# Editing a minibinder against an AlpA family regulator

The starting design is a 94-residue minibinder that rests two helices against an AlpA family transcriptional regulator from Pseudomonadota.

Target: MIEDRYIRIKELAVMLSIGKSTIYRLVQENKFPKQIKLTERTAVWRLSVINAWVTEKENIQTVRNPQL

Starting design: SEEIIEFIENSADEIQDYLDLLENSKLSEKEVDKIFGKIFKIIYKAFILIDNMFEKFRGKPLGERGKRLQRRVERLDDKYEALDDKLEELADQQ

The two are predicted to dock like this:
Amino acid sequence: MIEDRYIRIKELAVMLSIGKSTIYRLVQENKFPKQIKLTERTAVWRLSVINAWVTEKENIQTVRNPQL
Amino acid sequence: SEEIIEFIENSADEIQDYLDLLENSKLSEKEVDKIFGKIFKIIYKAFILIDNMFEKFRGKPLGERGKRLQRRVERLDDKYEALDDKLEELADQQ
């Protein structure tokens, strides 16, 4: 079963081991998925969207690996 | 520059004032929503500016003035992390 949930910036920064400032810059540069405004007081990402983004980065790395 | 850093520093004080209002005042739900919106805007812009400044310092030898500016930006990043954490906490309490 695929676990999907919403994730906020604090947990996301920990999960990816990058700073909040880096994440927001990447969002502004269209290099990272945009937040969803879940309520007027809460903005989130869907975890499945983050995982797809990470997988895309990993696939680029795999394609460039000379060991096939 | 120092002007951008001063703007970010003053913005942190503005956020703190908003957080104090959220904690200490009787506000309608619409007033609370509006204040969260204002804080989100300020924090988002500030983090972008902070990261842009980190990129300017990166990989460069810095003089004494540059080192002082770098330390100010590092302290601001820590401050904004804490302000943003507090905002998340207040959102959970609402």

The binder's second helix runs from target Arg41 to the target helix bearing Lys20, Tyr24 and Arg25. Its third helix presents acidic side chains to target Arg8, Lys10 and Lys20.

Every structure here, and every gain, loss or tie, is a computational estimate, not a measurement. Each variant is built on the incumbent, the best design so far. Edited residues belong to the binder, and the partners they touch belong to the target.

## p.Phe47Arg + p.Asp51Pro + p.Phe54Leu

Q: In helix 2, Phe47 rests on Lys20, Ser21 and Tyr24, Asp51 bonds to Thr22 and Arg25, and Phe54 grazes Ser21. Would this variant improve on the starting design?

A: No, a large setback is predicted, with no reliable placement. Proline probably disrupts the helix, and arginine brings positive charge to a basic patch.

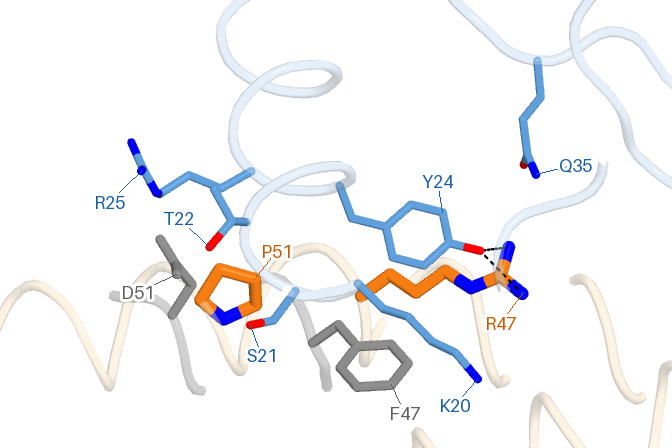
p.Phe47Arg and p.Asp51Pro near target Lys20, Tyr24 and Arg25, with old side chains gray, new ones orange and target residues blue. Dashes in these pictures mark polar contacts in a single prediction; some don't hold up in repeat predictions, and the text doesn't count them.

## p.Asp33Trp + p.Phe47Leu + p.Ala91Trp

Q: Asp33 forms a salt bridge with Arg41, Ala91 touches that arginine, and Phe47 lies against Tyr24. What happens to binding with these edits?

A: Predicted binding deteriorates sharply. The binder docks differently, neither tryptophan holds a contact, and Leu47 only brushes Arg8. Bulky rings may not fit around Arg41.

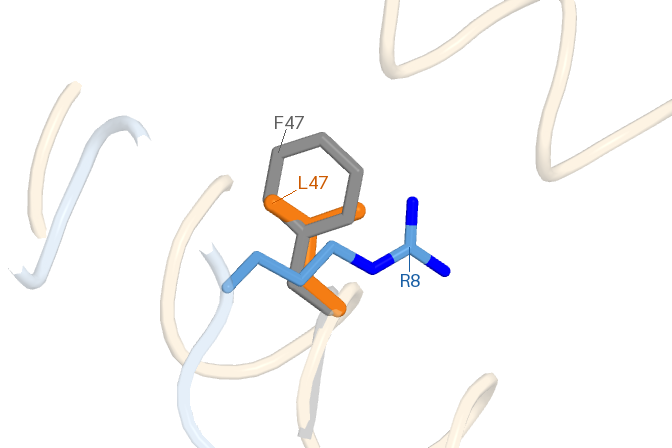
p.Phe47Leu and target Arg8, with the old binder overlaid on the new pose.

## p.Glu88Pro

Q: Glu88, in helix 3, pairs with Arg8 and hydrogen-bonds to the Lys10 backbone. Is proline here harmful or helpful?

A: Very harmful, apparently: the model finds no dependable complex. Proline removes the carboxylate and probably distorts the helix too.

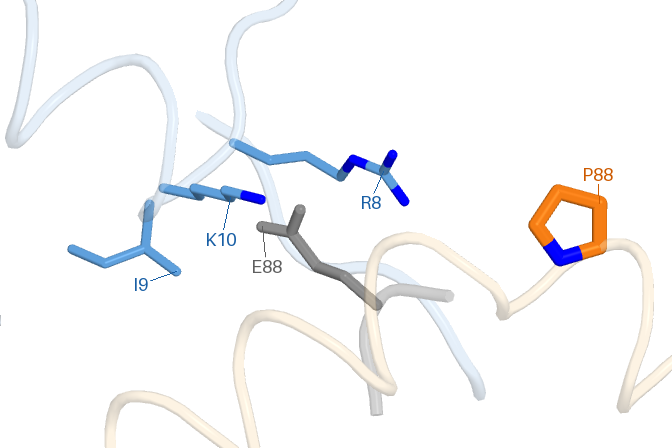
p.Glu88Pro by target Arg8, Ile9 and Lys10, overlaid on the earlier pose.

## p.Phe40Tyr + p.Phe47Met + p.Asp51Ser

Q: Phe40 leans on Arg41, Phe47 covers Lys20, Ser21 and Tyr24, and Asp51 bonds to Thr22 and Arg25. Would binding suffer with these edits?

A: No, predicted binding improves, and this becomes the incumbent. Tyr40 hydrogen-bonds to Gln35 and touches Ala43, Met47 covers the same patch, and Ser51 hydrogen-bonds to Arg25. Binder Asp77 reaches Ser21, while binder Glu81 loses its Lys20 salt bridge and Glu88 its Lys10 bond. The new hydroxyls and flexible methionine may fit better, but the credit is shared.

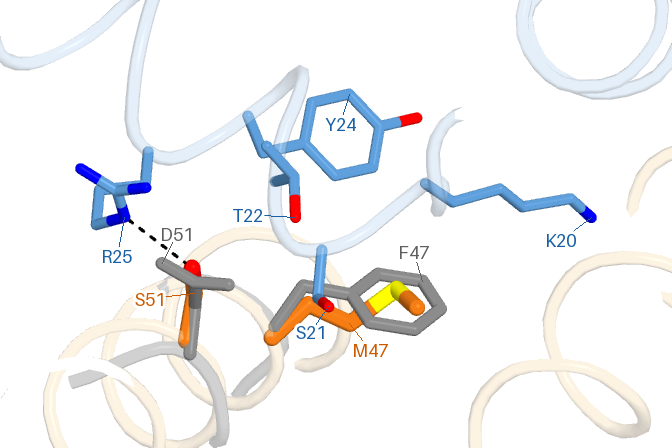
p.Asp51Ser and p.Phe47Met against target Lys20, Ser21, Tyr24 and Arg25.

## p.Val32Ile

Q: Val32, in helix 2, sits against Arg41. How would you summarise this edit's consequence for binding?

A: Essentially unaltered predicted binding, so the incumbent stays. Isoleucine makes the same contact, and its extra carbon seems to add nothing.

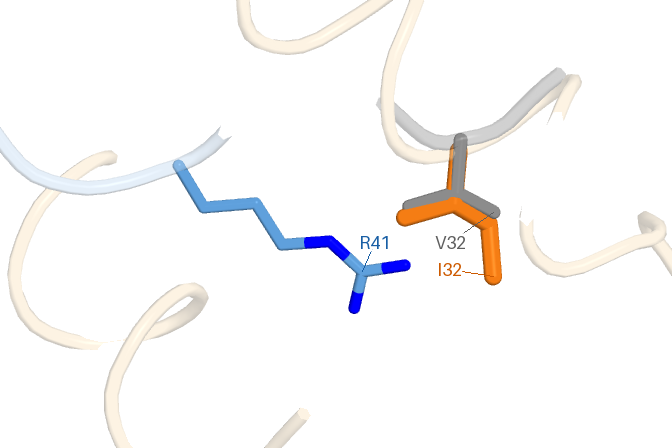
p.Val32Ile beside target Arg41.

## p.Glu55Gln

Q: Glu55, further along helix 2, forms a salt bridge with Arg25. Does glutamine raise, lower or preserve binding?

A: It roughly preserves predicted binding, and Glu55 stays. Gln55 hydrogen-bonds to Arg25, suggesting that a neutral polar partner suffices.

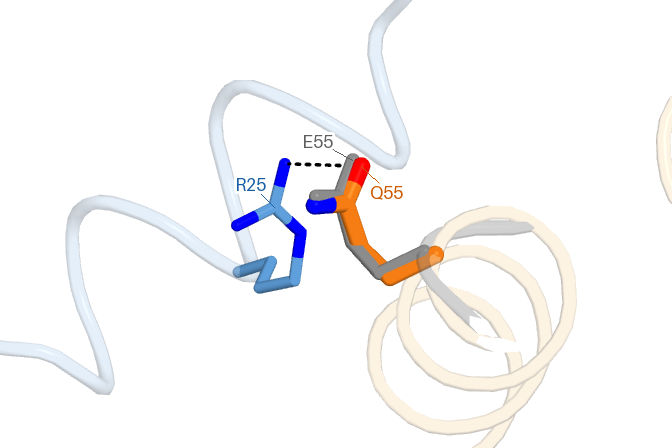
p.Glu55Gln beside target Arg25.

## p.Asp33Val + p.Tyr44Phe + p.Glu81Pro

Q: Asp33 pairs with Arg41, Tyr44 meets Tyr24, and Glu81 lies along Lys20. Would swapping the incumbent for this variant be an improvement?

A: No, a major predicted setback, without a trustworthy docking. Losing two acids and putting proline in helix 3 could each contribute.

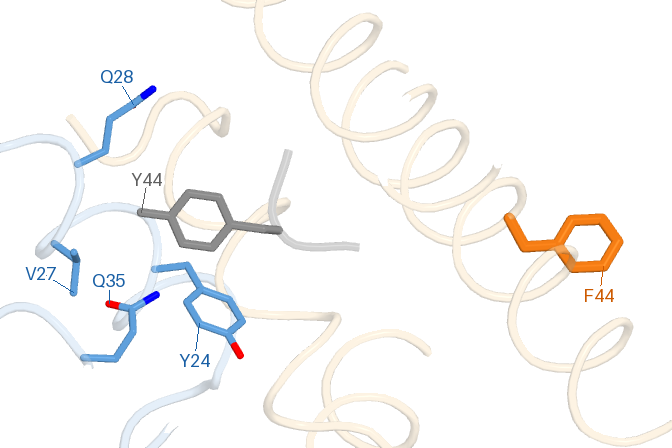
p.Tyr44Phe near target Tyr24 and Gln28, overlaid on the earlier pose.

## p.Asp33Lys

Q: Asp33 touches Glu40 while pairing with Arg41. What happens to binding when it becomes lysine?

A: Modelled binding deteriorates badly. Lys33 still touches Glu40, but the salt bridge disappears and binder Val32 loses Arg41. The arginine apparently needs its acidic partner.

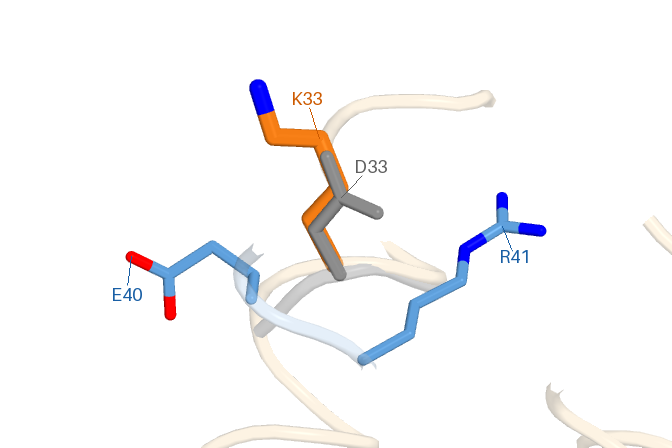
p.Asp33Lys beside target Glu40 and Arg41.

## p.Asp33Arg + p.Phe36Thr + p.Asp85Glu

Q: Asp33 and Phe36 flank Arg41, while Asp85 touches Lys10 and pairs with Lys20. Are these edits harmful or helpful?

A: Severely harmful in the prediction, which yields no settled arrangement. Reversing the charge at 33 again is a likely cause, though not isolated here.

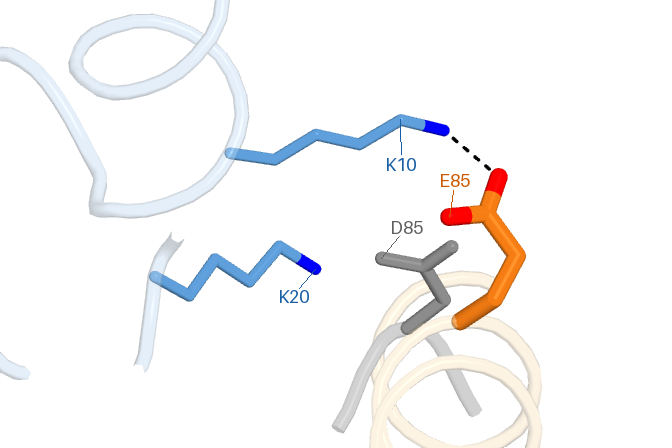
p.Asp85Glu near target Lys10 and Lys20.

## p.Glu81Asp

Q: Glu81, in helix 3, touches Lys20 without a salt bridge. If it were shortened, would binding suffer?

A: No, it is expected to improve, and Asp81 is carried forward. The residue engages Lys20 through both a salt bridge and its own backbone, although binder Tyr40 loses Ala43. The shorter acid plausibly suits a lysine lying close to the helix.

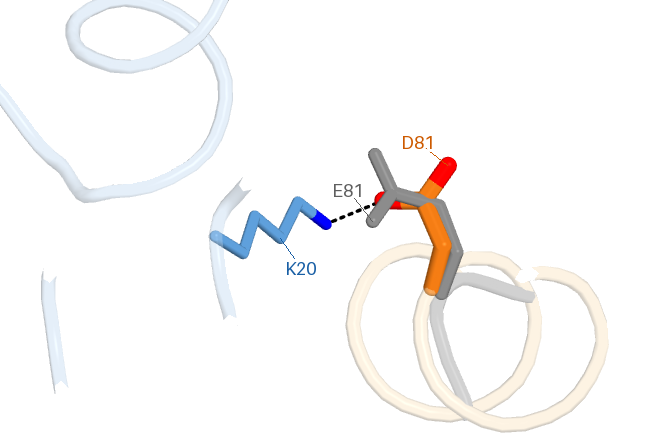
p.Glu81Asp beside target Lys20.

## p.Glu29Asn + p.Ile48Leu + p.Ala91Leu

Q: Glu29 holds Arg41 by charge and through its own backbone, Ile48 contacts Tyr24 and Gln28, and Ala91 skims Arg41 and Thr42. What is the consequence for binding?

A: Greatly reduced predicted binding. Asn29 keeps only the backbone bond, Leu48 trades Tyr24 for Arg25, and Leu91 presses on Arg8, Arg41 and Thr42. Added packing seemingly cannot offset the losses.

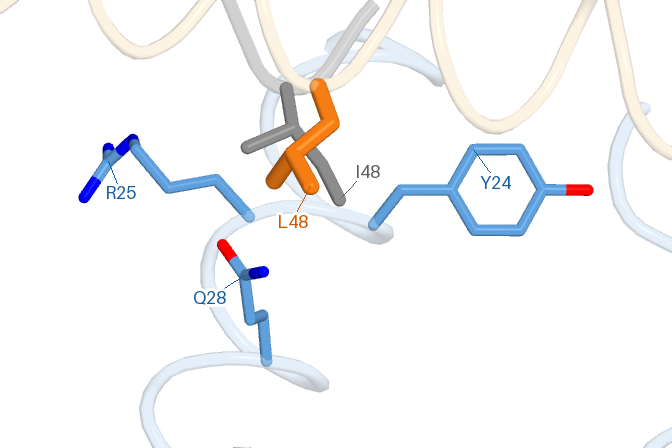
p.Ile48Leu among target Tyr24, Arg25 and Gln28.

## p.Met47Phe + p.Ser51Asp + p.Glu88Asp

Q: Met47 covers Lys20, Ser21 and Tyr24, Ser51 bonds to Arg25, and Glu88 pairs with Arg8. Does this variant raise, lower or preserve binding?

A: It lowers computed binding steeply. Positions 47 and 51 recover their original contacts, but Asp88 forms no salt bridge, perhaps for lack of reach. Binder Tyr40 and Asp77 also lose their bonds to Gln35 and Ser21.

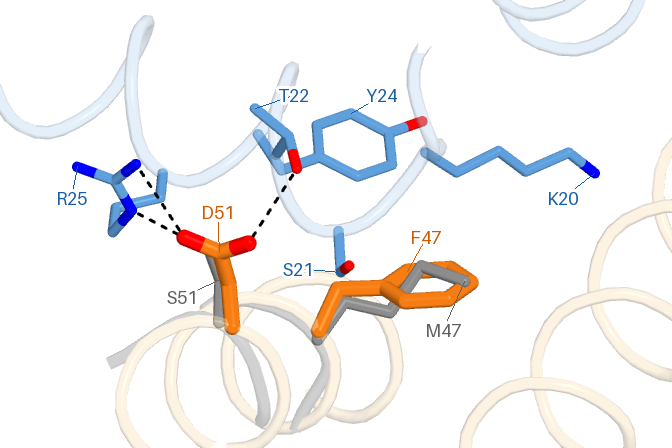
p.Ser51Asp and p.Met47Phe against target Ser21, Thr22, Tyr24 and Arg25.

## p.Tyr44Phe + p.Ala91Lys + p.Asp92Glu

Q: Tyr44 rests on Tyr24, Ala91 grazes Arg41, and Asp92 pairs with Arg8. Would this variant make a better hit than the incumbent?

A: No, the model shows a large setback. Phe44 retains Tyr24 and Lys91 bonds to the Arg41 backbone, but Glu92 disengages and binder Glu88 no longer lies against Arg8. A looser hold on Arg8 may be responsible.

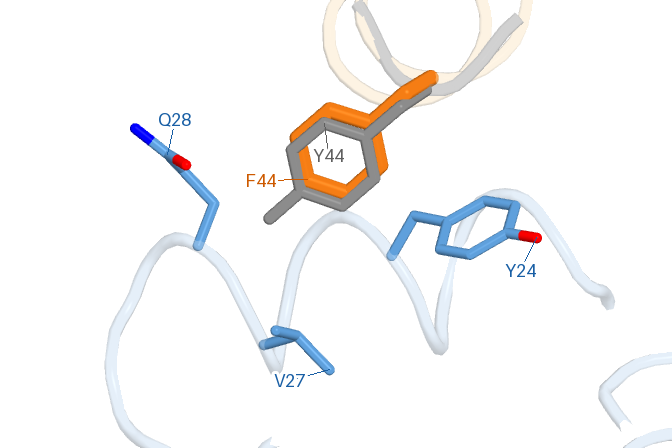
p.Tyr44Phe near target Tyr24, Val27 and Gln28.

## p.Phe36Gln + p.Met47Tyr + p.Glu55Asp

Q: Phe36 lies on Arg41, Met47 spans Lys20 to Tyr24, and Glu55 pairs with Arg25. What becomes of binding with these replacements?

A: Predicted binding deteriorates heavily, and no credible pose emerges. All three sites lie along helix 2, and their effects cannot be separated.

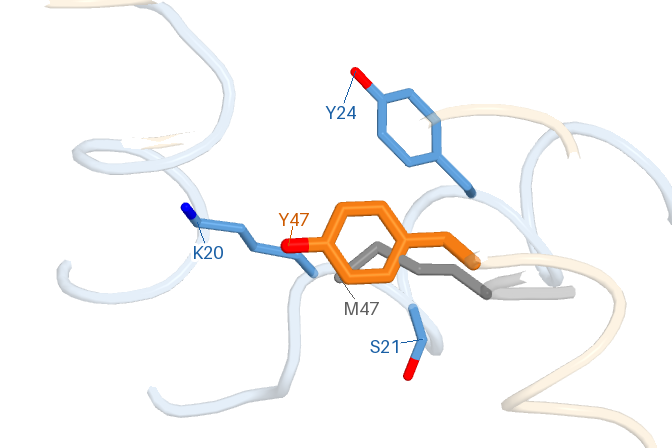
p.Met47Tyr near target Lys20, Ser21 and Tyr24.

## p.Glu88Met

Q: Glu88 lies against Arg8 and pairs with its charge. Is methionine harmful or helpful?

A: Strongly harmful, by computation. Met88 makes no lasting contact, and binder Asp81 loses its backbone bond to Lys20. Methionine is similarly long and suits helices, so the missing carboxylate is the likely cause.

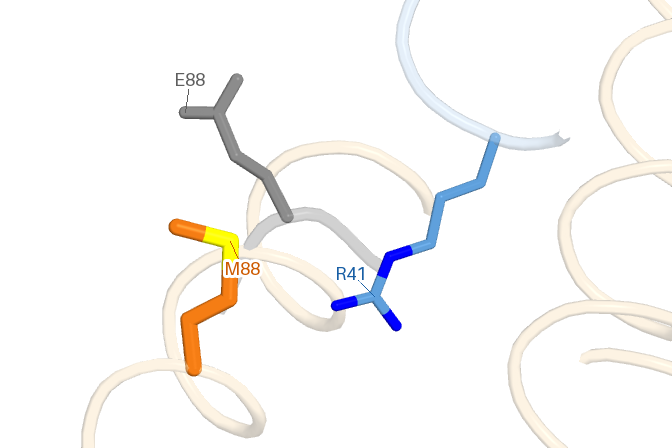
p.Glu88Met and target Arg41, with the old binder overlaid on the new pose.

## p.Phe36Ile + p.Tyr44His + p.Asp77Glu

Q: Phe36 touches Arg41, Tyr44 touches Tyr24, and Asp77 hydrogen-bonds to Ser21. Would binding suffer under these edits?

A: Yes, predicted binding suffers. Each replacement keeps its partner, so the contacts do not explain the decline.

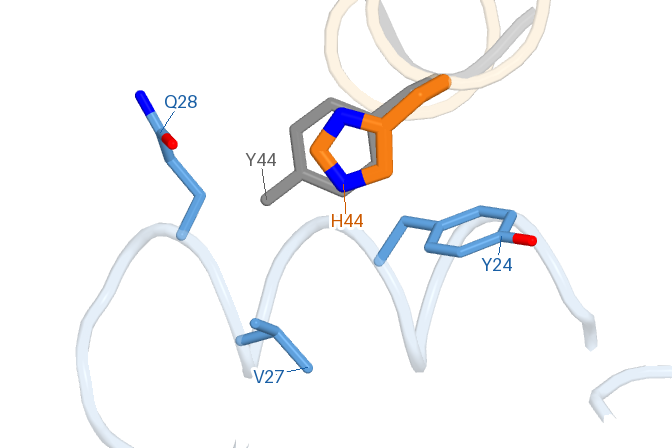
p.Tyr44His near target Tyr24, Val27 and Gln28.

## p.Met47Tyr + p.Ser51Glu + p.Asp81Glu

Q: Met47 and Ser51 face the helix bearing Ser21 and Arg25, while Asp81 grips Lys20. How would you sum up this variant's effect?

A: Much reduced binding in the model. Tyr47 keeps the same partners, Glu51 hydrogen-bonds to Ser21 instead of Arg25, and Glu81 keeps the salt bridge but loses the backbone bond. Binder Ile48 lifts off Tyr24, hinting that larger side chains crowd this face.

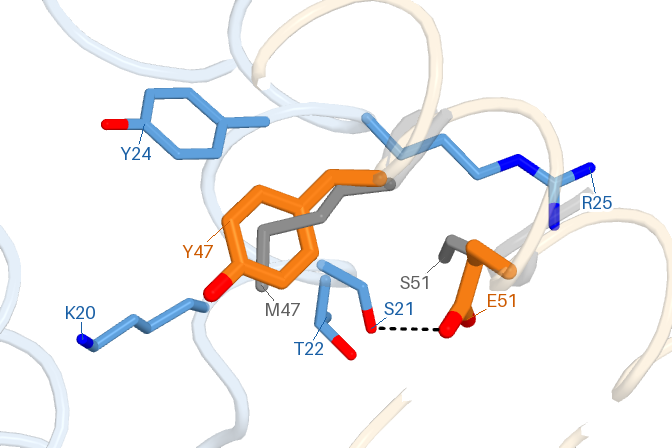
p.Ser51Glu and p.Met47Tyr against target Ser21, Tyr24 and Arg25.

## p.Phe36His + p.Ile48Val + p.Asp84Ser

Q: Phe36 rests on Arg41, Ile48 meets Tyr24 and Gln28, and Asp84 pairs with Lys20. Do these edits raise, lower or preserve binding?

A: They raise predicted binding, and all three are kept. His36 adds a hydrogen bond to the Arg41 backbone, Val48 retains both partners, and Ser84 still touches Lys20, which has other acids nearby. Binder Tyr44 gains a bond to Gln28, and binder Glu88 a backbone bond to Arg8. Smaller side chains may allow closer seating, though no edit is tested alone.

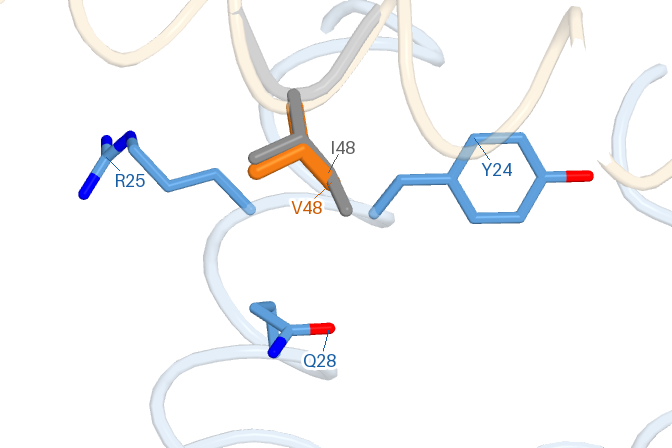
p.Ile48Val among target Tyr24, Arg25 and Gln28.

## p.Glu29Met + p.Val32Asn + p.Glu88Arg

Q: Glu29 and Val32 hold Arg41, while Glu88 contacts Arg8 and bonds to the backbones of Ile9 and Lys10. Would this variant improve on the incumbent?

A: No, a severe setback is predicted, with no convincing placement. Two acids vanish, and Arg88 probably repels target Arg8.

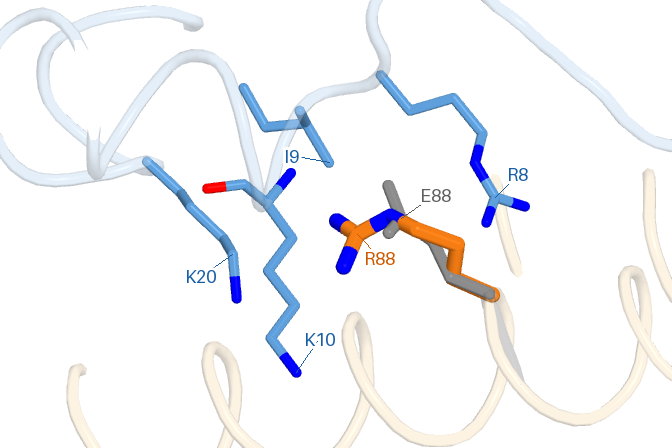
p.Glu88Arg near target Arg8, Ile9, Lys10 and Lys20, overlaid on the earlier pose.

## What the predictions favor

The best design carries p.Phe36His + p.Phe40Tyr + p.Phe47Met + p.Ile48Val + p.Asp51Ser + p.Glu81Asp + p.Asp84Ser. Its interface is modelled with confidence, and its predicted binding far exceeds that of the start.

Final design: SEEIIEFIENSADEIQDYLDLLENSKLSEKEVDKIHGKIYKIIYKAMVLISNMFEKFRGKPLGERGKRLQRRVERLDDKYDALSDKLEELADQQ

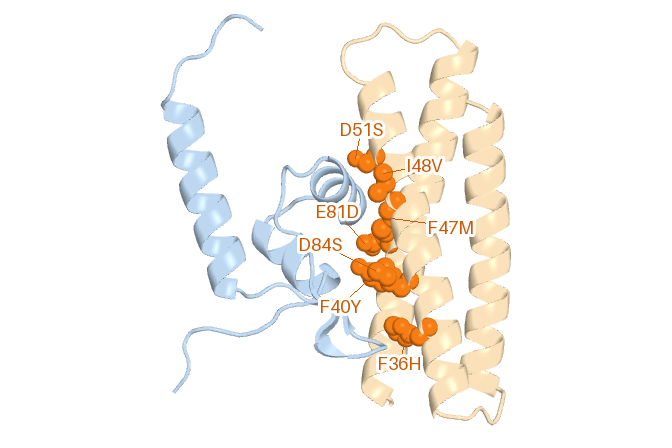
The final complex, with the target pale blue, the binder pale orange and changed side chains as orange spheres.

The predictions favor well-placed acids facing this basic target. Single edits support aspartate at binder position 33 for target Arg41, aspartate at 81 for target Lys20, and glutamate at 88 for target Arg8 and the backbone just beyond it. Binder Glu29, Asp85 and Asp92 also form salt bridges, but change only in combinations.

Between these anchors, the models favor modest side chains against the target's Lys20 to Gln28 stretch: binder Met47, Val48, Ser51 and Ser84. They also favor rings that can hydrogen-bond, with binder His36, Tyr40 and Tyr44 reaching target Arg41, Gln35 and Gln28. This evidence comes from grouped edits. Position 32 tolerates isoleucine, and 55 tolerates glutamine.

The predictions argue against proline in the contacting helices, positive charge facing the target's arginines, extra bulk at binder positions 47, 51 and 91, and any loss of the acids at 33 and 88.